User: What is the target, and where does the binder sit?

Reply: It is a DUF6508 domain-containing protein from Pseudomonas coleopterorum. The site is a largely helical surface with aromatic side chains, bordered by polar and charged ones. All complexes here are modeled, and every binding outcome is a prediction drawn from them.

User: The target sequence is: MVALKPLSKQTIDLVIQRAPPSWPNAKDAKQRAFDPSGLWSFLITVYFTDFMQPFDWQTEFSDGLPSTTDLTLIDHLSLEQLHKLLIAHIRKDHFCTDYLKELVESGYLSKLLARLATLRQAMP

The starting design, an 87-residue minibinder, is: GKRSSLKRLLRKILKIIKEMKNIPIGEEQEKKLIQIENLLEEFFSKDDSIDNRRDKLSLIEILAALFKRAFDDDEVEELIEKVFENQ

Folding the sequences together gives this model.
């Protein structure tokens, strides 16, 4: 297991600030010209900060990523575990068409980012 | 032409990426990220040769890799030509 460089408060704040909007139902969905999920703002932010870091995510998640319908894990994630999990989901999007878009639309990414905000508030 | 306009837009994005490398995380960095976002949105709305979401994600990853390492003007021009050579 490779330790990630710890996220600064400033990086976490920026990622949360630029997170994709939640779409709890179809009539409240906001649309952009190319990116109705707001995904481009999020991807630009995570890739153009030190949020995205190299680690062997395919080996560390070789048993698969946690189910996106089983939310019980989220409340127990440490900051580093959450950081690695978010990176893995972002990396998987390169290999699976519309993967992150679906995580935004289901609300799962929003729940992961809400956990990040909770952990941010507890940082010394 | 249209291709020349898209190359100029990509050059603007790469210039901002170079400028960002020396800016600490914070409000000034956020302004640069917003500028890149706006230019990328304009770039993708005008580019008939890049119409696949996977190609758009690959471009972001390439630009982010340049952000994370040193690069020079020859690398910028080579990247620009590769983007428009794609098959």
């Amino acid at each position: 297991m490779v330790a990630l460089k710890p996220l600064s408060k400033q990086t976490i704040d920026l990622v949360i600030q630029r997170a994709p909007p939640s779409w709890p139902n179809a009539k409240d969905a906001k649309q952009r010209a190319f990116d109705p999920s707001g995904l481009w703002s999020f991807l630009i932010t995570v890739y153009f900060t030190d949020f995205m870091q190299p680690f062997d995510w395919q080996t560390e998640f070789s048993d698969g990523l946690p189910s996106t319908t089983d939310l019980t894990l989220i409340d127990h994630l440490s900051l580093e575990q959450l950081h690695k999990l978010l990176i893995a989901h972002i990396r998987k999007d390169h290999f699976c068409t519309d993967y992150l878009k679906e995580l935004v639309e289901s609300g799962y990414l929003s729940k992961l980012l809400a956990r990040l905000a909770t952990l941010r508030q507890a940082m010394p | 032409g249209k291709r020349s306009s898209l190359k100029r837009l990509l050059r603007k994005i790469l210039k901002i990426i170079k400028e960002m490398k020396n800016i600490p995380i914070g409000e000034e960095q956020e302004k640069k990220l917003i500028q890149i976002e706006n230019l990328l949105e304009e770039f993708f709305s005008k580019d008939d040769s890049i119409d696949n979401r996977r190609d758009k994600l690959s471009l972001i990853e390439i630009l982010a890799a340049l952000f994370k390492r040193a690069f020079d003007d020859d690398e910028v021009e080579e990247l620009i030509e590769k983007v428009f050579e794609n098959q």

Each trial makes swaps in the parent, the best binder so far. What does leucine in place of Lys68 do?

Reply: Lys68, on the binder's third helix, hydrogen bonds to the backbone of target Thr49 and Met52. The swap is predicted to be deleterious. No reliable pose emerges, perhaps because leucine's side chain cannot donate those bonds.

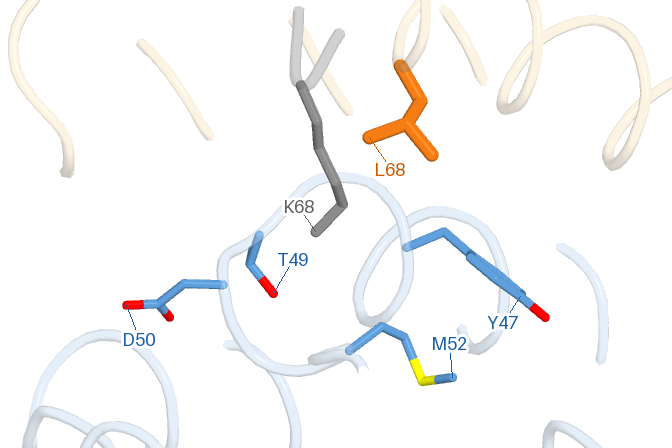
Leucine in place of Lys68, overlaid near target Thr49 and Met52, with the old side chain gray, the new orange and the target blue. The close-ups each come from a single predicted structure, whose polar contacts are dashed; the description keeps to bonds found in a majority of the models.

User: And lysine in place of Glu30?

Reply: Glu30, on the second helix, lies against target Leu14 and hydrogen bonds to Gln17. Predicted affinity is far lower, with no dependable pose. A positive charge may sit badly near target Arg18.

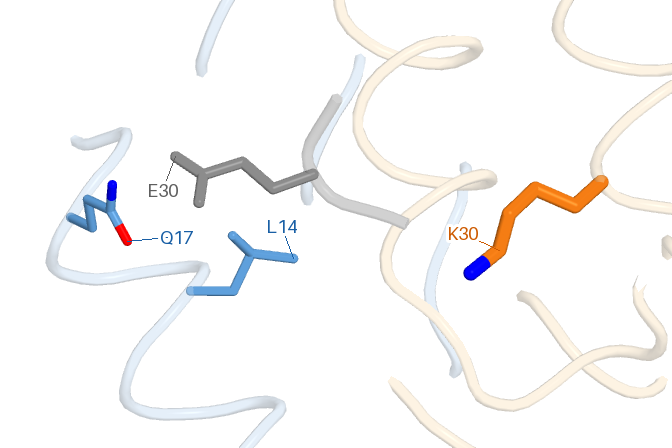
Lysine in place of Glu30, overlaid near target Leu14 and Gln17.

User: What about tyrosine in place of Lys56, with aspartate in place of Glu81?

Reply: Lys56, on the third helix, rests against target Trp40; Glu81, on the fourth, has no lasting target contact. The calculation favors the pair, which becomes the parent. Tyr56 also meets Trp40, while binder Ile60 gains target Ile44 and binder Leu33 loses target Leu14. Aromatic packing is a plausible cause, since Asp81 stays off the interface, but neither swap is isolated.

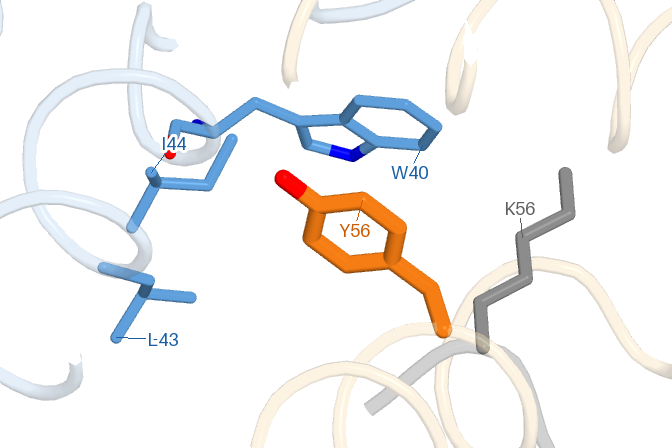
Tyrosine in place of Lys56, with target Trp40, Leu43 and Ile44.

User: Proline in place of Glu61, and aspartate in place of Ala64?

Reply: Both third-helix residues touch target Tyr47, with Glu61 hydrogen bonding to it and Ala64 also meeting Phe48. This is computed to be strongly unfavorable, and the binder finds no convincing placement. Proline may disrupt the helix, and aspartate would push a charge against aromatic rings; either could be responsible.

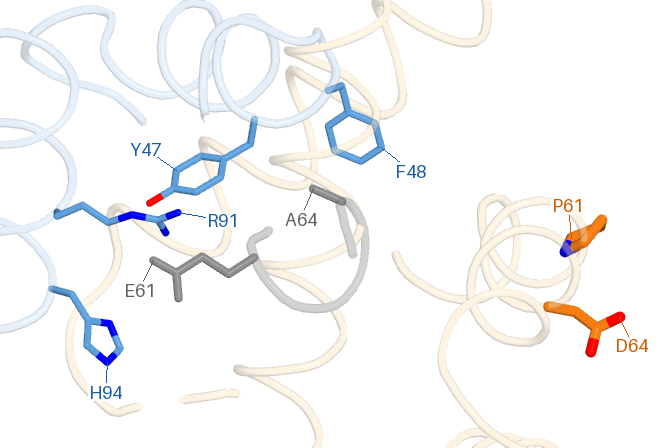
Proline in place of Glu61 and aspartate in place of Ala64, overlaid near target Tyr47 and Phe48.

User: How does methionine in place of Gln29 fare?

Reply: Gln29, on the second helix, hydrogen bonds to the backbone of target Phe48. Predicted affinity is higher, so Met29 is carried forward. It only grazes target Leu14, but binder Ile25 gains contact with Leu14 and Thr49. The benefit may come from that neighboring loop settling closer.

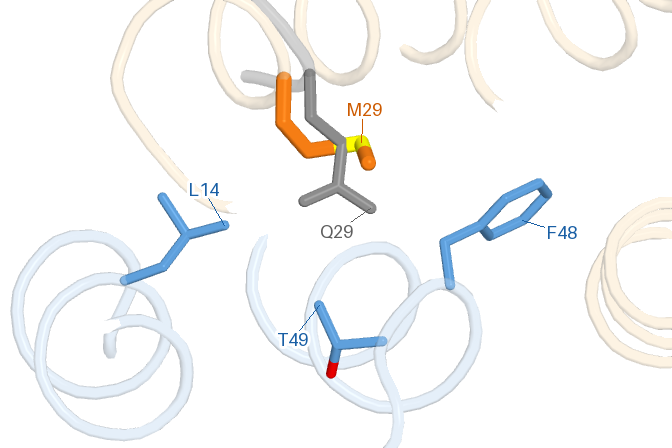
Methionine in place of Gln29, with target Leu14, Phe48 and Thr49.

User: Aspartate in place of Glu41?

Reply: Glu41, on the second helix, leans on target Phe34. The swap is predicted to be neutral, and the parent stands. Asp41 forms a salt bridge with target Arg32 instead, apparently an even trade.

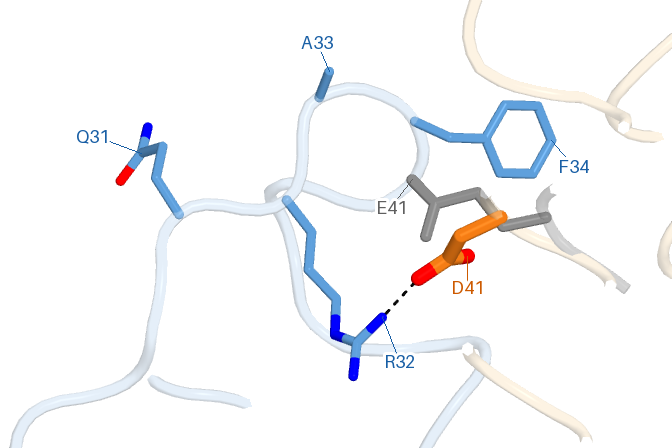
Aspartate in place of Glu41, with target Arg32 and Phe34.

User: Glutamine in place of Glu37, plus alanine in place of Leu63?

Reply: Glu37, on the second helix, forms a salt bridge with target Arg18, hydrogen bonds to Ser41 and touches Ile44. Leu63, on the third, brushes target Phe48. The calculation disfavors the combination. Gln37 keeps its packing and hydrogen bonds to Arg18, while Ala63 still meets Phe48. Losing leucine's bulk may weaken the binder's core, though the two effects cannot be separated.

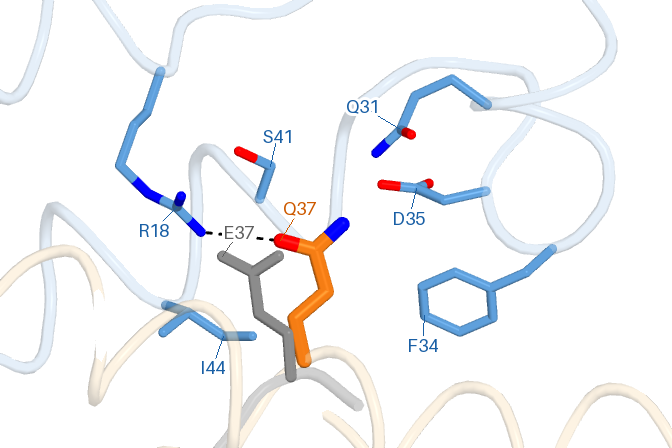
Glutamine in place of Glu37, with target Arg18, Ser41 and Ile44.

User: What happens with tryptophan in place of Tyr56?

Reply: Tyr56 sits against target Trp40. Predicted affinity drops sharply, and no trustworthy pose remains. The larger double ring may not fit there.

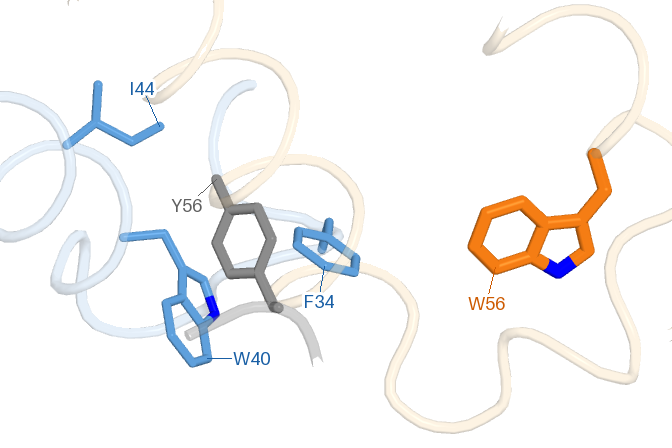
Tryptophan in place of Tyr56, overlaid near target Phe34, Trp40 and Ile44.

User: Aspartate in place of Glu41, now with glutamate in place of Leu57?

Reply: Glu41 touches target Phe34, and Leu57, on the third helix, contacts target Tyr47 and His94. The pair is predicted to be highly deleterious, leaving the pose uncertain. Asp41 alone is neutral in this parent, so suspicion falls on Glu57, a charge in a hydrophobic contact.

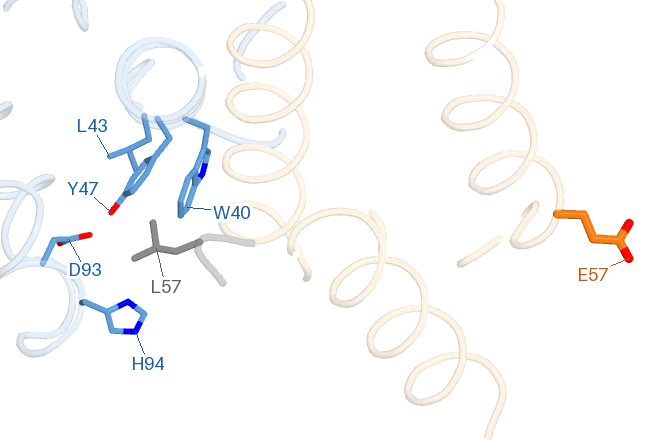
Glutamate in place of Leu57, overlaid near target Tyr47, Asp93 and His94.

User: And lysine in place of Ile50?

Reply: Ile50, on the third helix, makes no persistent target contact. Predicted affinity is essentially unchanged, so the swap is not kept. Lys50 makes none either, which probably explains the tolerance.

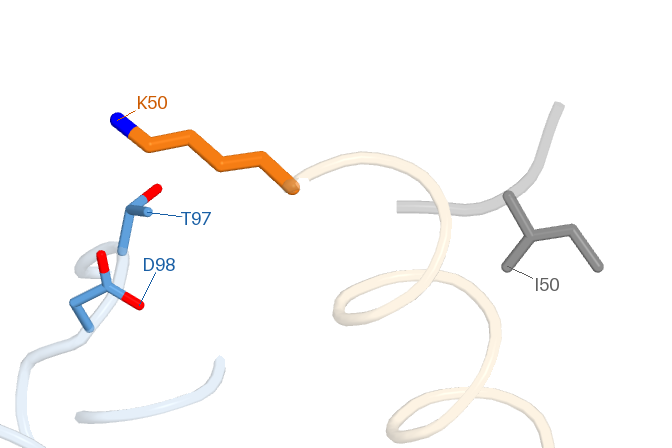
Lysine in place of Ile50, with target Thr97 and Asp98.

User: Phenylalanine in place of Met29, with glutamate in place of Leu57?

Reply: Met29 skims target Leu14, while Leu57 lies against target Tyr47 and His94. The calculation strongly disfavors this variant and cannot place it with confidence. Glu57 is again the likely cause, so little can be said about Phe29.

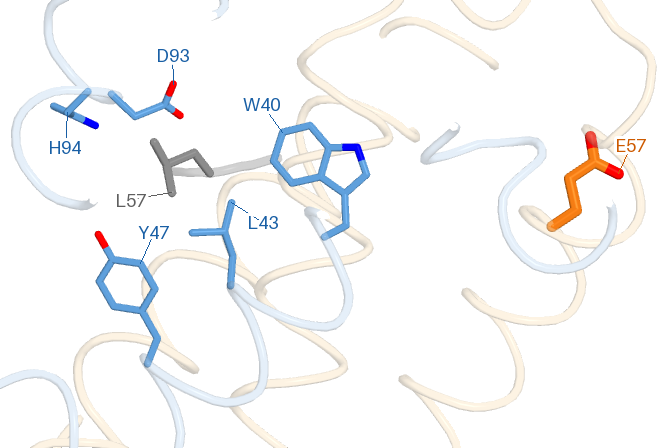
Glutamate in place of Leu57, overlaid near target Trp40, Tyr47 and His94.

User: What about isoleucine in place of Glu61?

Reply: Glu61 touches target Tyr47 and hydrogen bonds to it. The swap is predicted to be beneficial and joins the parent. Ile61 nestles against Tyr47 and His94, and binder Leu57 and Ile60 gain contact with target Trp40. Nonpolar packing seems worth more here than the hydrogen bond.

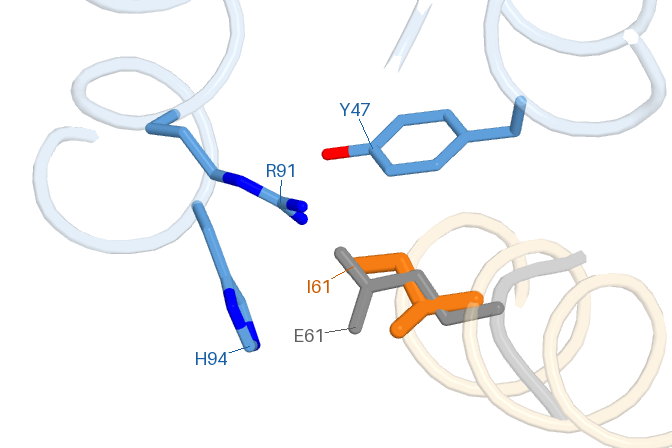
Isoleucine in place of Glu61, with target Tyr47, Arg91 and His94.

User: Glutamine in place of Glu37, together with aspartate in place of Glu41?

Reply: In this parent, Glu37 forms salt bridges with target Arg18 and Arg32 and contacts Ser41 and Ile44. Glu41 pairs with target Arg32 and touches Phe34. The combination is computed to be favorable, and both swaps are kept. Gln37 hydrogen bonds to target Arg18 and Asp35 and adds contact with Trp40, which Asp41 just grazes. An amide can both donate and accept hydrogen bonds, which may suit these oppositely charged neighbors. Neither swap brings a predicted gain in earlier trials, so the pairing or the changed parent may matter.

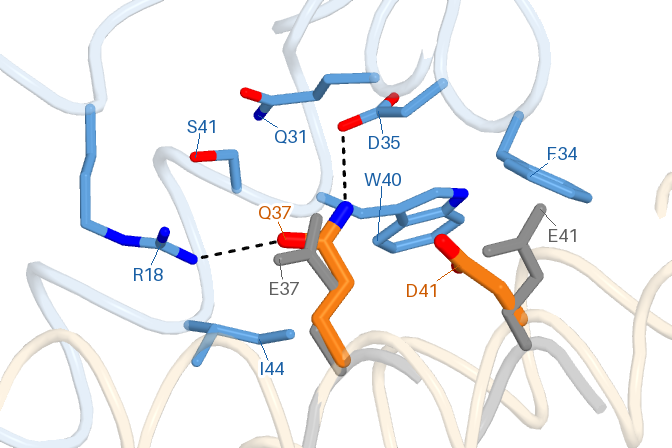
Glutamine in place of Glu37 and aspartate in place of Glu41, with target Arg18, Asp35 and Trp40.

User: Lysine in place of Arg54, and glutamate in place of Leu57?

Reply: Arg54, on the third helix, hydrogen bonds to target Thr97; Leu57 now contacts target Trp40, Asp93 and His94. Predicted affinity is much lower. The pose shifts, Lys54 hardly reaches Thr97, and Glu57 meets target Leu43 while lying close to Asp93. Repulsion between the acids would fit every trial containing Glu57, though it is never tested alone.

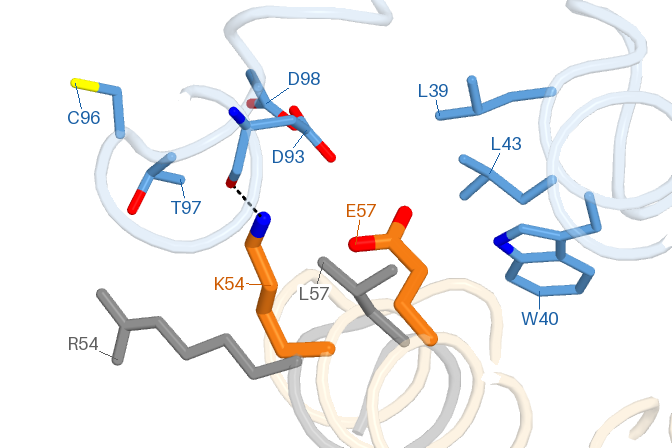
Lysine in place of Arg54 and glutamate in place of Leu57, with target Trp40, Asp93 and Thr97.

User: Glycine in place of Tyr56?

Reply: Tyr56 still rests on target Trp40. The swap is computed to be unfavorable. Gly56 scarcely touches that ring, and binder Gln37 and Arg53 lose it, although binder Leu40 and Phe44 gain it. Glycine probably gives up useful packing and loosens the helix.

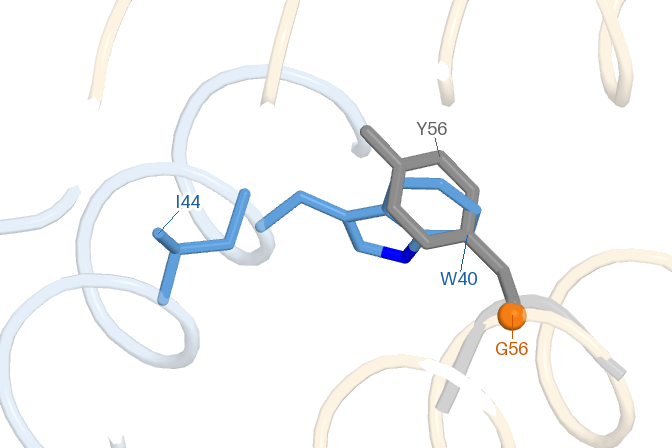
Glycine in place of Tyr56, with target Trp40 and Ile44.

User: Histidine in place of Gln37, with methionine in place of Arg53?

Reply: Gln37 hydrogen bonds to target Arg18 and Asp35. Arg53, on the third helix, touches target Trp40 and forms a salt bridge with Asp98. The pair is heavily disfavored by the calculation, with no credible pose. Methionine cannot keep the salt bridge, and histidine may miss glutamine's partners; either could account for it.

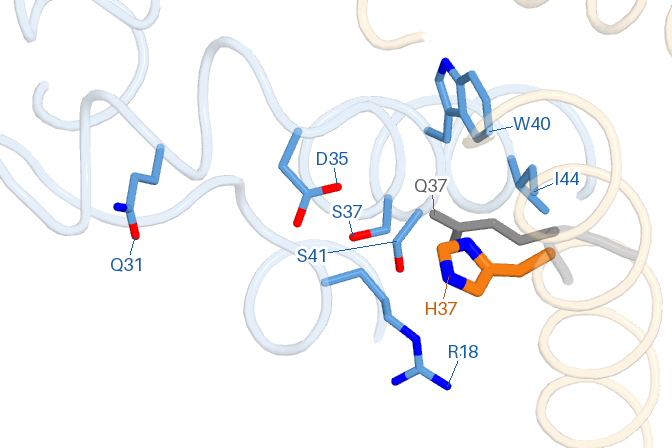
Histidine in place of Gln37, overlaid near target Arg18, Asp35 and Trp40.

User: How about tyrosine in place of Phe67?

Reply: Phe67, on the third helix, lies against target Phe48. The calculation shows no real preference, so phenylalanine stays. Tyr67 makes the same contact, and its hydroxyl seems to add nothing.

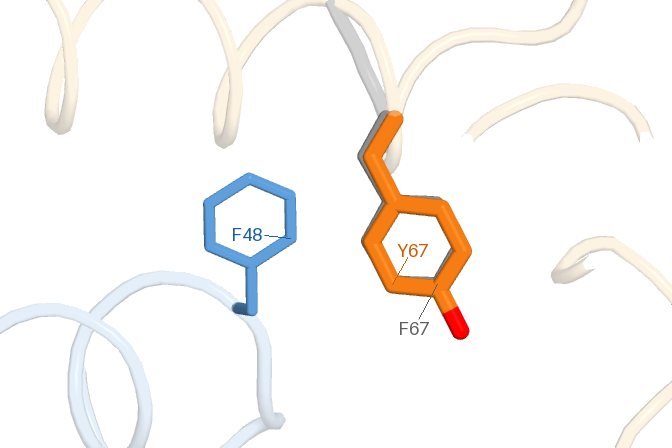
Tyrosine in place of Phe67, with target Phe48.

User: Leucine in place of Ile50, and asparagine in place of Lys68?

Reply: Ile50 now touches target Thr97, and Lys68 hydrogen bonds to the backbone of target Tyr47, Thr49 and Met52. Together the swaps are predicted to be severely deleterious. Leu50 keeps its contact, but Asn68 only brushes Tyr47. Asparagine is probably too short for those backbone bonds, consistent with the predicted loss when leucine sits there.

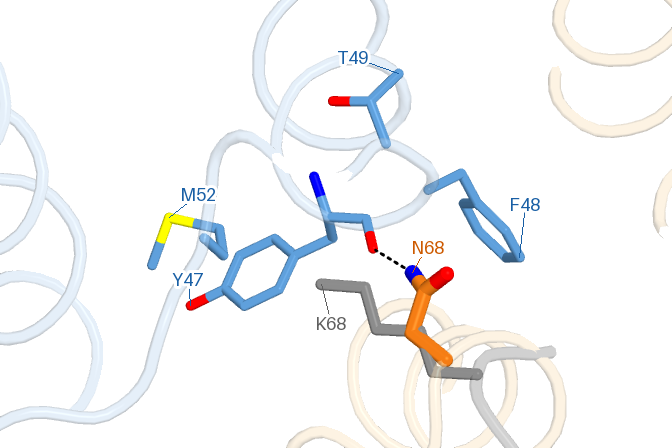
Asparagine in place of Lys68, with target Tyr47, Thr49 and Met52.

User: Which design is best overall?

Reply: It is the parent carrying Met29, Gln37, Asp41, Tyr56, Ile61 and Asp81, with a confidently modeled interface and far higher predicted affinity than the start.

Its sequence is: GKRSSLKRLLRKILKIIKEMKNIPIGEEMEKKLIQIQNLLDEFFSKDDSIDNRRDYLSLIIILAALFKRAFDDDEVEELIDKVFENQ

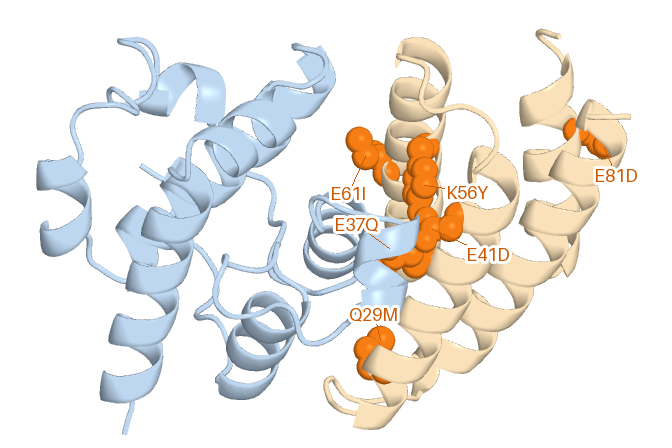
The final complex, target pale blue and binder pale orange, with side chains that differ from the start as orange spheres.

User: What does this target want from a binder?

Reply: The predictions favor nonpolar cover for the target's Trp40, Tyr47 and Phe48. Binder Tyr56, Leu57 and Ile60 cover Trp40; Ile60, Ile61 and Ala64 meet Tyr47; and Ile17, Leu33, Ile36, Leu63 and Phe67 surround Phe48. Position 56 prefers tyrosine to tryptophan or glycine, 61 prefers isoleucine to glutamate, and 67 accepts phenylalanine or tyrosine.

Around that patch, the predictions favor binder Lys68 reaching the target backbone, Glu30 near target Gln17 and Arg18, Met29 near target Leu14, and Gln37, accompanied by Asp41, between target Arg18 and Asp35. Binder Arg53 and Arg54 are likely worth keeping for target Asp98 and Thr97.

They disfavor lysine at binder position 30 and leucine at 68. On the evidence of paired swaps, they also argue against glutamate at 57, asparagine at 68, and proline at 61 with aspartate at 64.